Biochemist: This site on polyketide cyclase mixes greasy side chains with histidines and charged residues, many of them on loops. How does a binder cover the nonpolar parts without stranding polar groups away from water?

The target sequence is: MAVLTVSTVVEAPAERVWELVGDFHALGDWHPHLPPSRLGNGLAGNAIGSVRVFELPDGVVLHETLLAYDDEARSYTYSFPDGTFHFDGYRATLRVTPVTELAASFVEWSVRYDIEAEHRKDSTERVHGVFTTGLAGLRERFAS

The starting minibinder, 63 residues long, is: SNYSEEYKKALEEFIKEAKKLEEKYGDDYLEIDKRLKEKFKDNPKYVIPLLFLFLKVLEKLKQ

Structure prediction before any mutation:
């Protein structure tokens, strides 16, 4: 099993950060290096079972499904199908937690999945890069 | 938007390099992935092209 957590502090209150990142379908709007996504199954908003679709070059398509959404806890969890690109049990969570003594937020992006041992290190590095790049973009967007 | 054009440009550069490696190494997808990773890993604008390549390489390797 691969497990990975990336986190940062963003210089904005949790509700402001969540207004941006709390829309499951808006990842491509704030992640500086992901394309916009499209609706995959006609379920809009943060409905459980809603699908966001990233169309990558050369016809590679990534489907991600919303599994859990908690607006009060400012978190959501998503997956993609088992065996997709050799990933099994892929579950990722984005969470925004207030740093109550400051006008700041703790943002964490975590994932767990199974993959063949020979691919585990490379897969972890690639996913880490995606998460790190996204969180760096959030820091820059809210920098004072 | 500037983001959209910068993203397209990075992708074009990545694809151009990938084609050069494909001409040299043929269907050795793991070698192509290794060389593209080493060339681009330290530049954040290639994070998504590197993810795309990795996913495509894994798709070629049957479970």
């Amino acid at each position: 099993m691969a497990v990975l957590t990336v986190s940062t502090v963003v210089e904005a209150p949790a509700e402001r950060v969540w207004e941006l990142v709390g829309d499951f379908h808006a990842l491509g709007d704030w992640h500086p290096h992901l394309p916009p996504s499209r609706l995959g199954n006609g379920l809009a908003g943060n409905a459980i079972g809603s699908v966001r679709v990233f169309e990558l070059p050369d016809g590679v398509v990534l489907h991600e499904t919303l599994l859990a959404y908690d607006d009060e806890a400012r978190s959501y969890t998503y997956s993609f199908p088992d065996g997709t690109f050799h990933f099994d049990g892929y579950r990722a969570t984005l969470r925004v937690t207030p740093v109550t003594e400051l006008a700041a937020s703790f943002v964490e992006w975590s994932v767990r999945y199974d993959i063949e041992a020979e691919h585990r290190k490379d897969s972890t590095e690639r996913v880490h890069g995606v998460f790190t790049t996204g969180l760096a973009g959030l820091r820059e967007r809210f920098a004072s | 938007s500037n983001y959209s054009e910068e993203y397209k440009k990075a992708l074009e550069e990545f694809i151009k390099e990938a084609k050069k490696l494909e001409e040299k190494y043929g269907d050795d997808y793991l070698e192509i992935d290794k060389r593209l990773k080493e060339k681009f890993k330290d530049n954040p604008k290639y994070v998504i092209p590197l993810l795309f390549l990795f996913l495509k390489v894994l798709e070629k390797l049957k479970q």

Structural biologist: We can compare swaps in the binder, judging each design against the best so far, the incumbent. None of these binders has been made or assayed, so structures and outcomes alike are predictions.

Biochemist: Binder Leu58, in helix 3, rests against target Phe85, His86 and His119, with a backbone hydrogen bond to His86. Does Leu58→Lys compromise recognition of the target?

Structural biologist: Yes, predicted recognition is severely compromised, and no reliable binding pose emerges. Lysine probably brings a charge among rings that are better served by a hydrocarbon side chain.

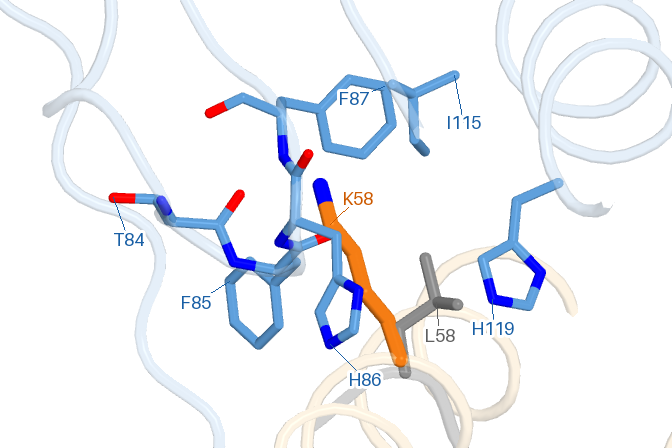
Leu58→Lys laid onto the earlier pose near target Phe85, His86 and His119, with the old side chain gray, the new one orange and target residues blue. Each close-up shows one of several predicted models, with close polar atoms joined by dashes; the discussion ignores those that don't recur across predictions.

Biochemist: In the same helix, Val47 touches target Gly129, and Ile48 meets target His33, Leu34 and Val130. Is Val47→Leu/Ile48→Lys a stronger binder than the incumbent?

Structural biologist: No, it is predicted to be far weaker, with no settled placement. Burying lysine against leucine and valine is a plausible cost, but this design cannot separate the two swaps.

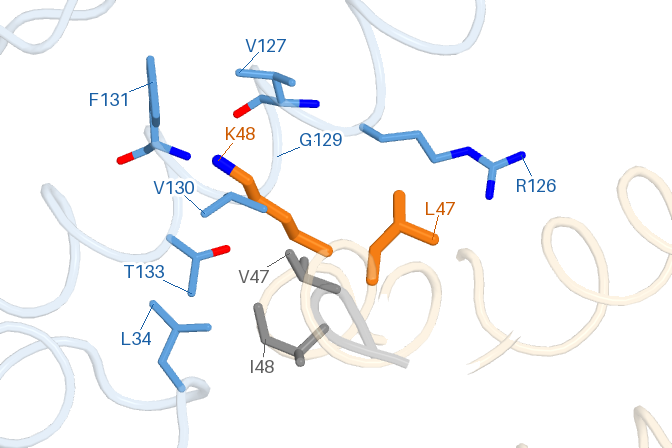
Val47→Leu/Ile48→Lys laid onto the earlier pose near target Leu34, Gly129 and Val130.

Biochemist: Phe52, in helix 3, lies against target Leu56, Pro57 and Asp58, while the binder's terminal Gln63 touches target His86. In what direction, if any, would Phe52→Met/Gln63→Asn move binding?

Structural biologist: Predicted binding stays about where it is, so the start remains the incumbent. Methionine meets target Pro57 and Val60, and asparagine only grazes target His86 and Glu116. A flexible nonpolar chain may be an adequate substitute for the ring.

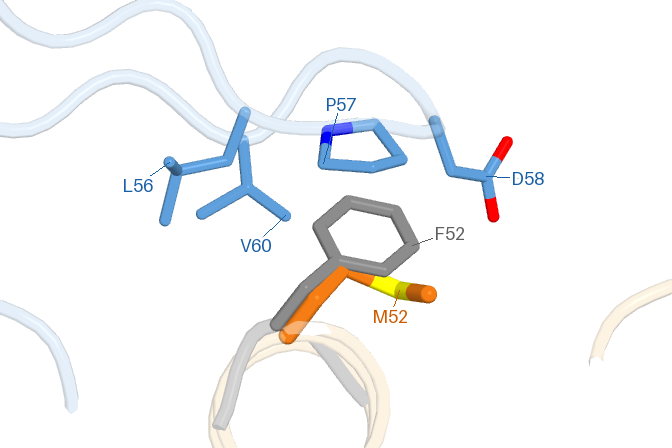
Phe52→Met beside target Leu56, Pro57, Asp58 and Val60.

Biochemist: Take Ile48 again, on target His33, Leu34 and Val130, with Phe52, beside target Pro57. Will Ile48→Gln/Phe52→Met let the binder engage more strongly?

Structural biologist: No, far less strongly in the prediction, which finds no convincing pose. Since the previous design tolerates methionine, suspicion falls on glutamine's polar amide in a greasy patch, though that swap isn't isolated.

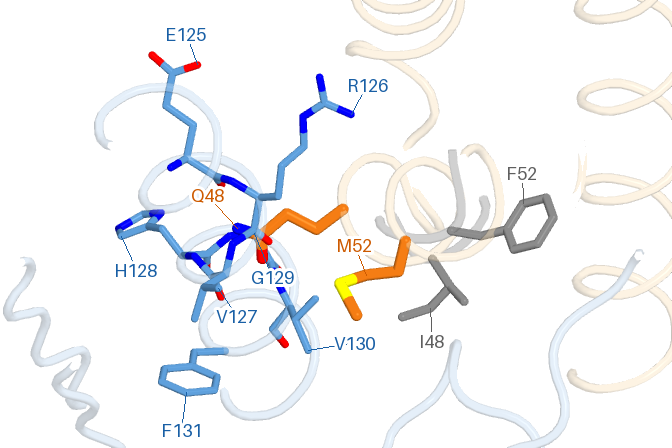
Ile48→Gln/Phe52→Met laid onto the earlier pose, with target Arg126, Gly129 and Val130.

Biochemist: Leu11, in helix 1, touches target Pro57. For Leu11→Trp, which way does binding change, if at all?

Structural biologist: Upward: predicted binding improves, and this becomes the incumbent. Tryptophan spans target Leu56 and Pro57, its broad ring probably covering more nonpolar surface. Other contacts shift too: binder Tyr7 picks up target Pro57 as binder Phe52 loses it, and binder Val47 reaches target Thr133.

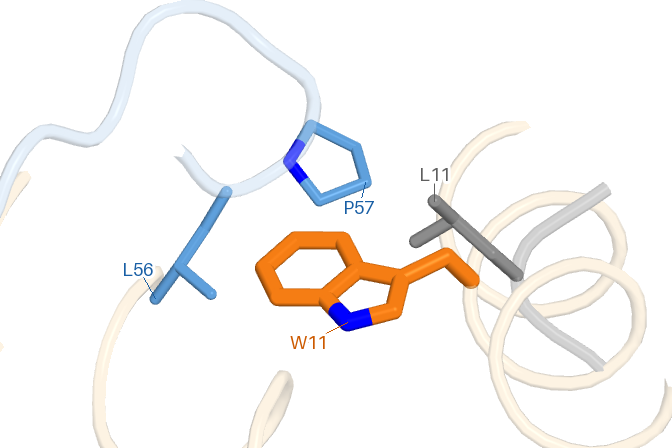
Leu11→Trp beside target Leu56 and Pro57.

Biochemist: With Trp11 in place, Val47 contacts target Gly129, Val130 and Thr133, and Phe52 contacts target Leu56, Val60, Leu62 and Phe85. What's the binding outcome of Val47→Phe/Phe52→Gly?

Structural biologist: A predicted improvement, so both swaps carry forward. The new phenylalanine touches only target Gly129, and glycine hardly reaches the target. However, binder Ile48 gains target Leu56, while binder Trp11 and Lys56 settle against target Asp58, although the lysine loses its salt bridge there. Removing a bulky ring may let neighbors fit better, but neither swap can take the credit from this design alone.

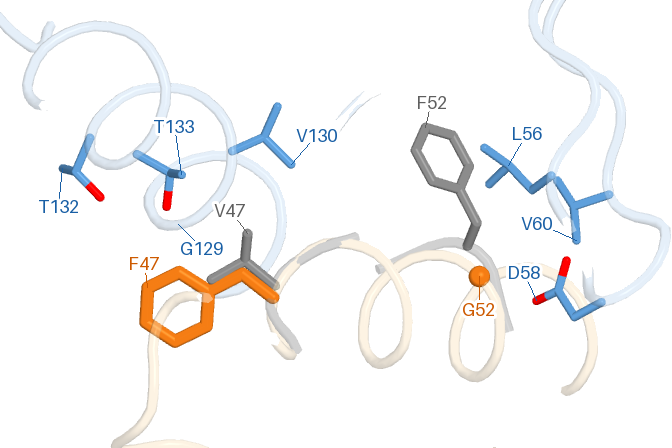
Val47→Phe/Phe52→Gly with target Leu56, Asp58, Val60 and Gly129.

Biochemist: Lys45, in the loop before helix 3, only brushes target His33. Does Lys45→Ser compromise recognition?

Structural biologist: Yes, modelled recognition suffers badly, leaving no dependable pose. So faint a contact doesn't explain so large a loss.

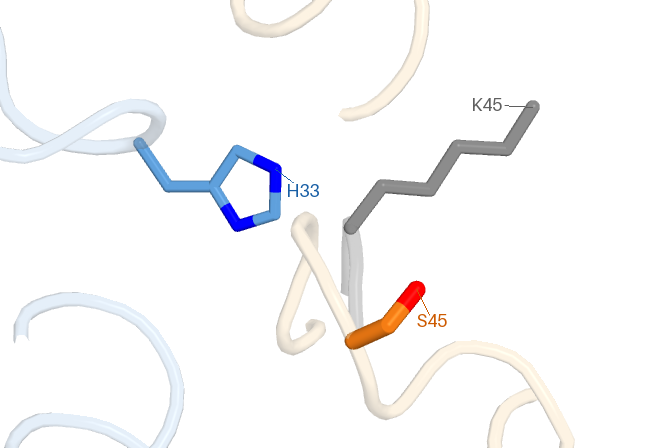
Lys45→Ser laid onto the earlier pose near target His33.

Biochemist: Glutamine keeps more of that lysine's length near target His33. Is Lys45→Gln a stronger binder than the incumbent?

Structural biologist: No, it is computed to be much weaker, and its placement is uncertain. Short and long neutral replacements both fare poorly, so the positive charge may matter, though the contacts don't show how.

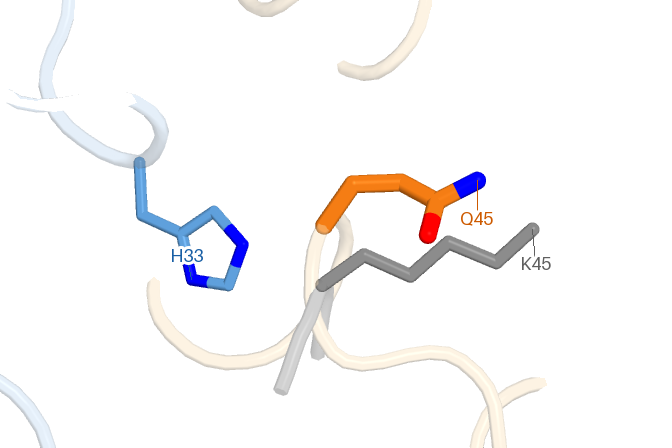
Lys45→Gln near target His33.

Biochemist: Tyr3, in the binder's opening loop, leans on target Leu34 and Pro35. In what direction, if any, would Tyr3→Arg move binding?

Structural biologist: Sharply downward in the prediction, with no credible docking arrangement. An aromatic face probably suits those nonpolar side chains better than arginine's charged tip does.

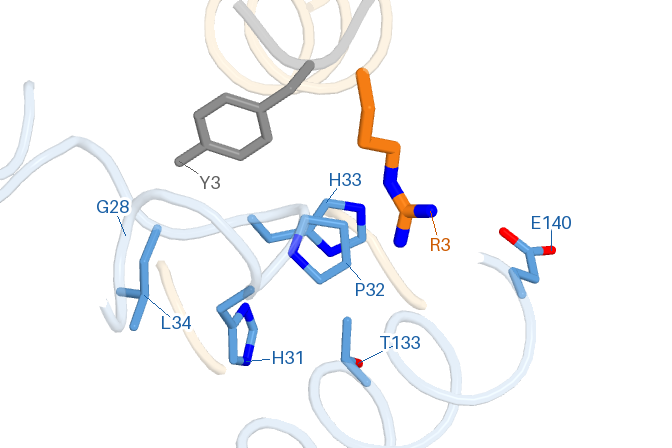
Tyr3→Arg laid onto the earlier pose near target Pro32, His33 and Leu34.

Biochemist: In the incumbent, Leu58 touches target His86 and His119 and keeps its backbone hydrogen bond. Will Leu58→Pro let the binder engage more strongly?

Structural biologist: No, it is expected to engage far less strongly, and no clear pose appears. Proline lacks a backbone amide hydrogen and has less reach, so it likely distorts helix 3 while giving up leucine's packing.

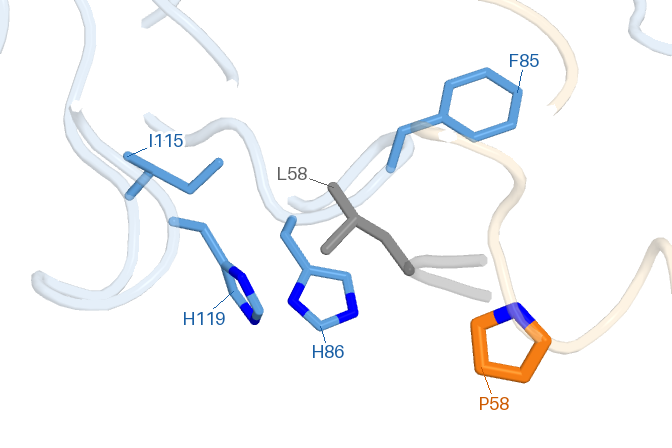
Leu58→Pro laid onto the earlier pose near target Phe85, His86 and His119.

Biochemist: Leu53, also in helix 3, scarcely reaches target Asp58. For Leu53→Phe, what is the direction of any change?

Structural biologist: Upward: computed binding improves, giving a new incumbent. Phenylalanine still only skims target Asp58. Farther along, binder Leu61 gains a backbone hydrogen bond to target His86, and binder Gln63 comes to rest on that histidine. The effect may be indirect, through how the helix sits, since the local contact doesn't account for it.

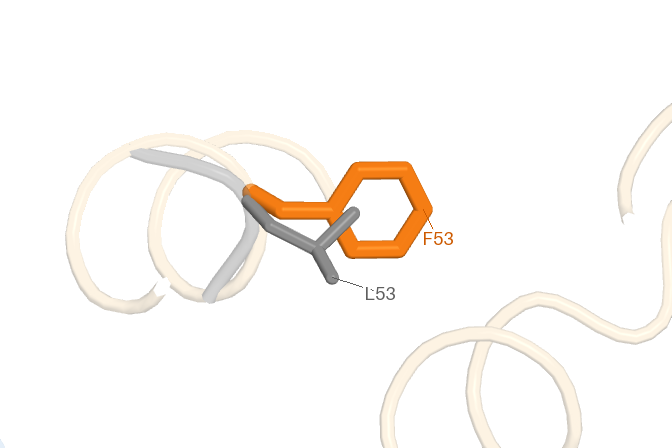
Leu53→Phe, with no target residue close enough to be drawn.

Biochemist: Glu59, late in helix 3, lies against target Phe85. What's the binding outcome of Glu59→Ala?

Structural biologist: No meaningful shift is predicted, so glutamate stays. Alanine still touches target Phe85, although binder Leu58 loses its packing with target His86. The carboxylate appears to add little here.

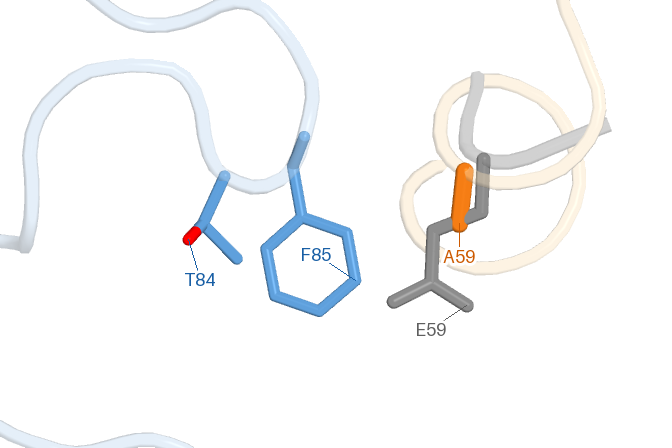
Glu59→Ala beside target Thr84 and Phe85.

Biochemist: Ile48 now nestles among target His33, Leu34, Leu56 and Val130. Does Ile48→Phe compromise recognition?

Structural biologist: Yes, predicted recognition falls steeply. The ring keeps target Leu34 and Leu56 but trades the other two for target Pro35 and Phe54. Hydrogen bonds from binder Pro44 to target His33 and from binder Lys56 to the backbone of target Asp58 disappear. Being nonpolar seems insufficient, as the larger ring probably pushes the interface out of register.

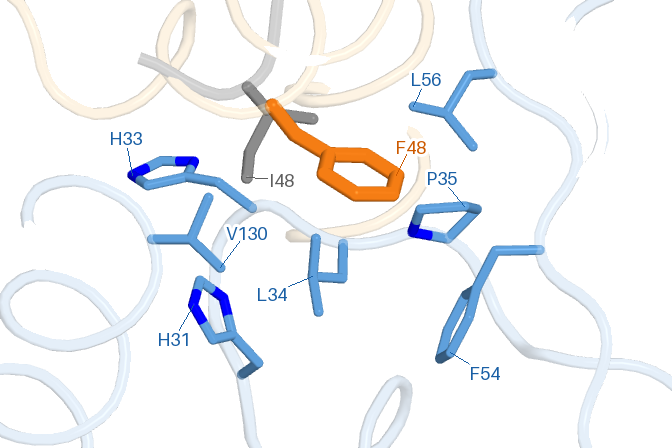
Ile48→Phe among target His33, Leu34, Pro35, Phe54, Leu56 and Val130.

Biochemist: Binder Phe47 contacts just target Gly129. Is Phe47→Val, which restores the starting residue, a stronger binder than the incumbent?

Structural biologist: Yes, it is predicted to be stronger, and it takes over. Valine touches target Gly129, Val130 and Thr133, so its compact branched shape seems to fit that helix better. This suggests that the earlier paired gain comes from Phe52→Gly, although Phe53 has since joined the binder.

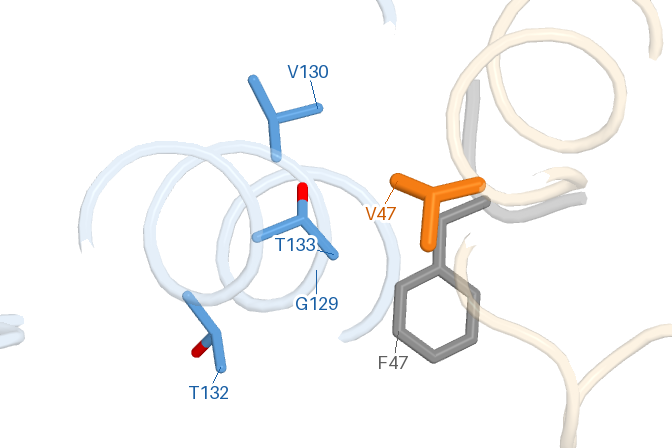
Phe47→Val against target Gly129, Val130 and Thr133.

Biochemist: The binder's Ser1 touches target Pro32 and makes a backbone-to-backbone hydrogen bond with target Asp29. In what direction, if any, would Ser1→Gln move binding?

Structural biologist: In neither: modelled binding essentially stays put, and serine is kept. Glutamine makes no lasting contact, which suggests those interactions at the chain's tip contribute little.

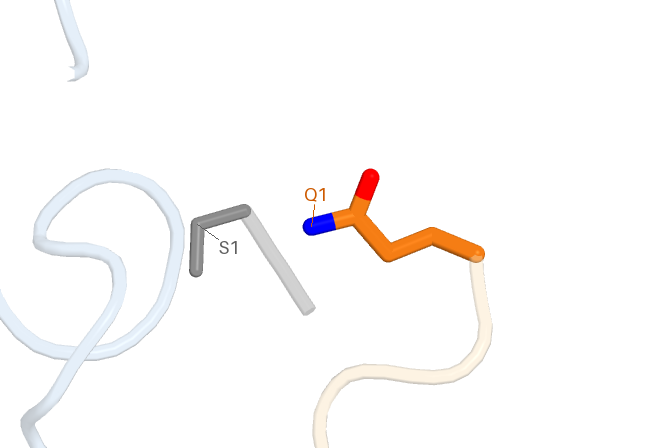
Ser1→Gln, with the old binder laid onto the new pose and no target residue close enough to be drawn.

Biochemist: Binder Leu58 sits among target Phe85, His86 and His119, still with its backbone hydrogen bond. Will Leu58→Tyr let the binder engage more strongly?

Structural biologist: No, much less strongly by prediction, without a trustworthy pose. Tyrosine may be too long and rigid for the space. Together with lysine and proline, it points to a need for leucine's size, nonpolar character and helical fit.

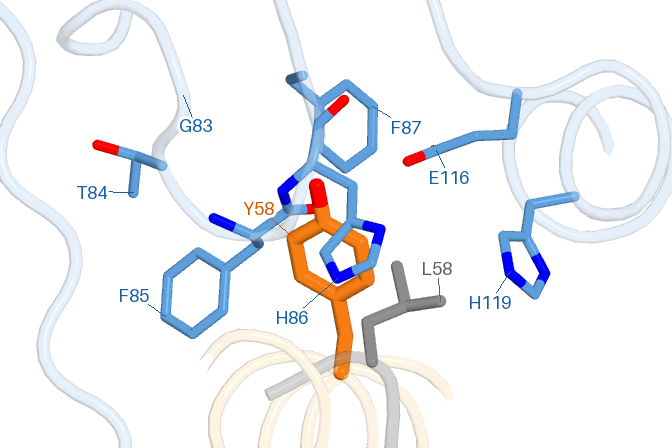
Leu58→Tyr laid onto the earlier pose near target Phe85, His86, Phe87 and His119.

Biochemist: Which design comes out best overall?

Structural biologist: The one carrying Leu11→Trp/Phe52→Gly/Leu53→Phe, which is predicted to bind far better than the start, with a confidently modelled interface.

Its sequence is: SNYSEEYKKAWEEFIKEAKKLEEKYGDDYLEIDKRLKEKFKDNPKYVIPLLGFFLKVLEKLKQ

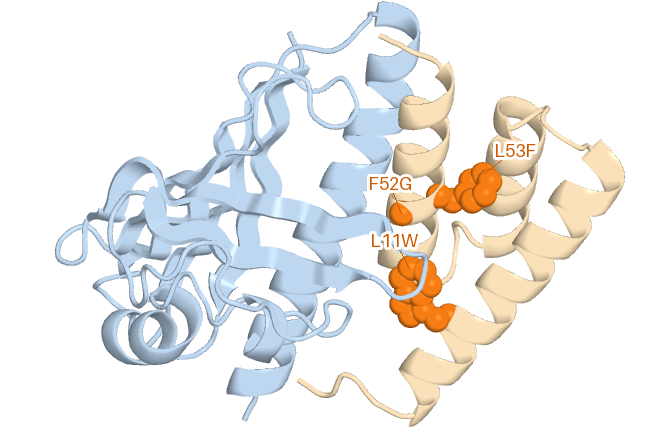
The whole final complex, with the target pale blue, the binder pale orange and the side chains that differ from the start as orange spheres.

Biochemist: So what does this target want from a binder?

Structural biologist: The predictions favor a helix 3 with closely fitted nonpolar side chains: compact Val47 against the target helix around Val130, Ile48 between target Leu34 and Leu56, and Leu58 among target Phe85, His86 and His119. They also favor broad Trp11 over target Leu56 and Pro57, phenylalanine at binder position 53 and, less directly, glycine at 52.

Some contacts persist without being tested by any swap. Binder Phe54 lies along the target helix near Arg126, and binder Leu55 meets target Phe85. Salt bridges join binder Asp33 to target Arg126, and binder Lys37 to target Asp122 and Glu125.

Binder positions 1, 59 and 63 look forgiving of the swaps tried. The predictions argue for keeping the binder's Lys45 and Tyr3, although neither is a main contact in the final model. They disfavor aromatic bulk at binder positions 47, 48 and 58, lysine or proline at 58, and probably polar side chains at 48.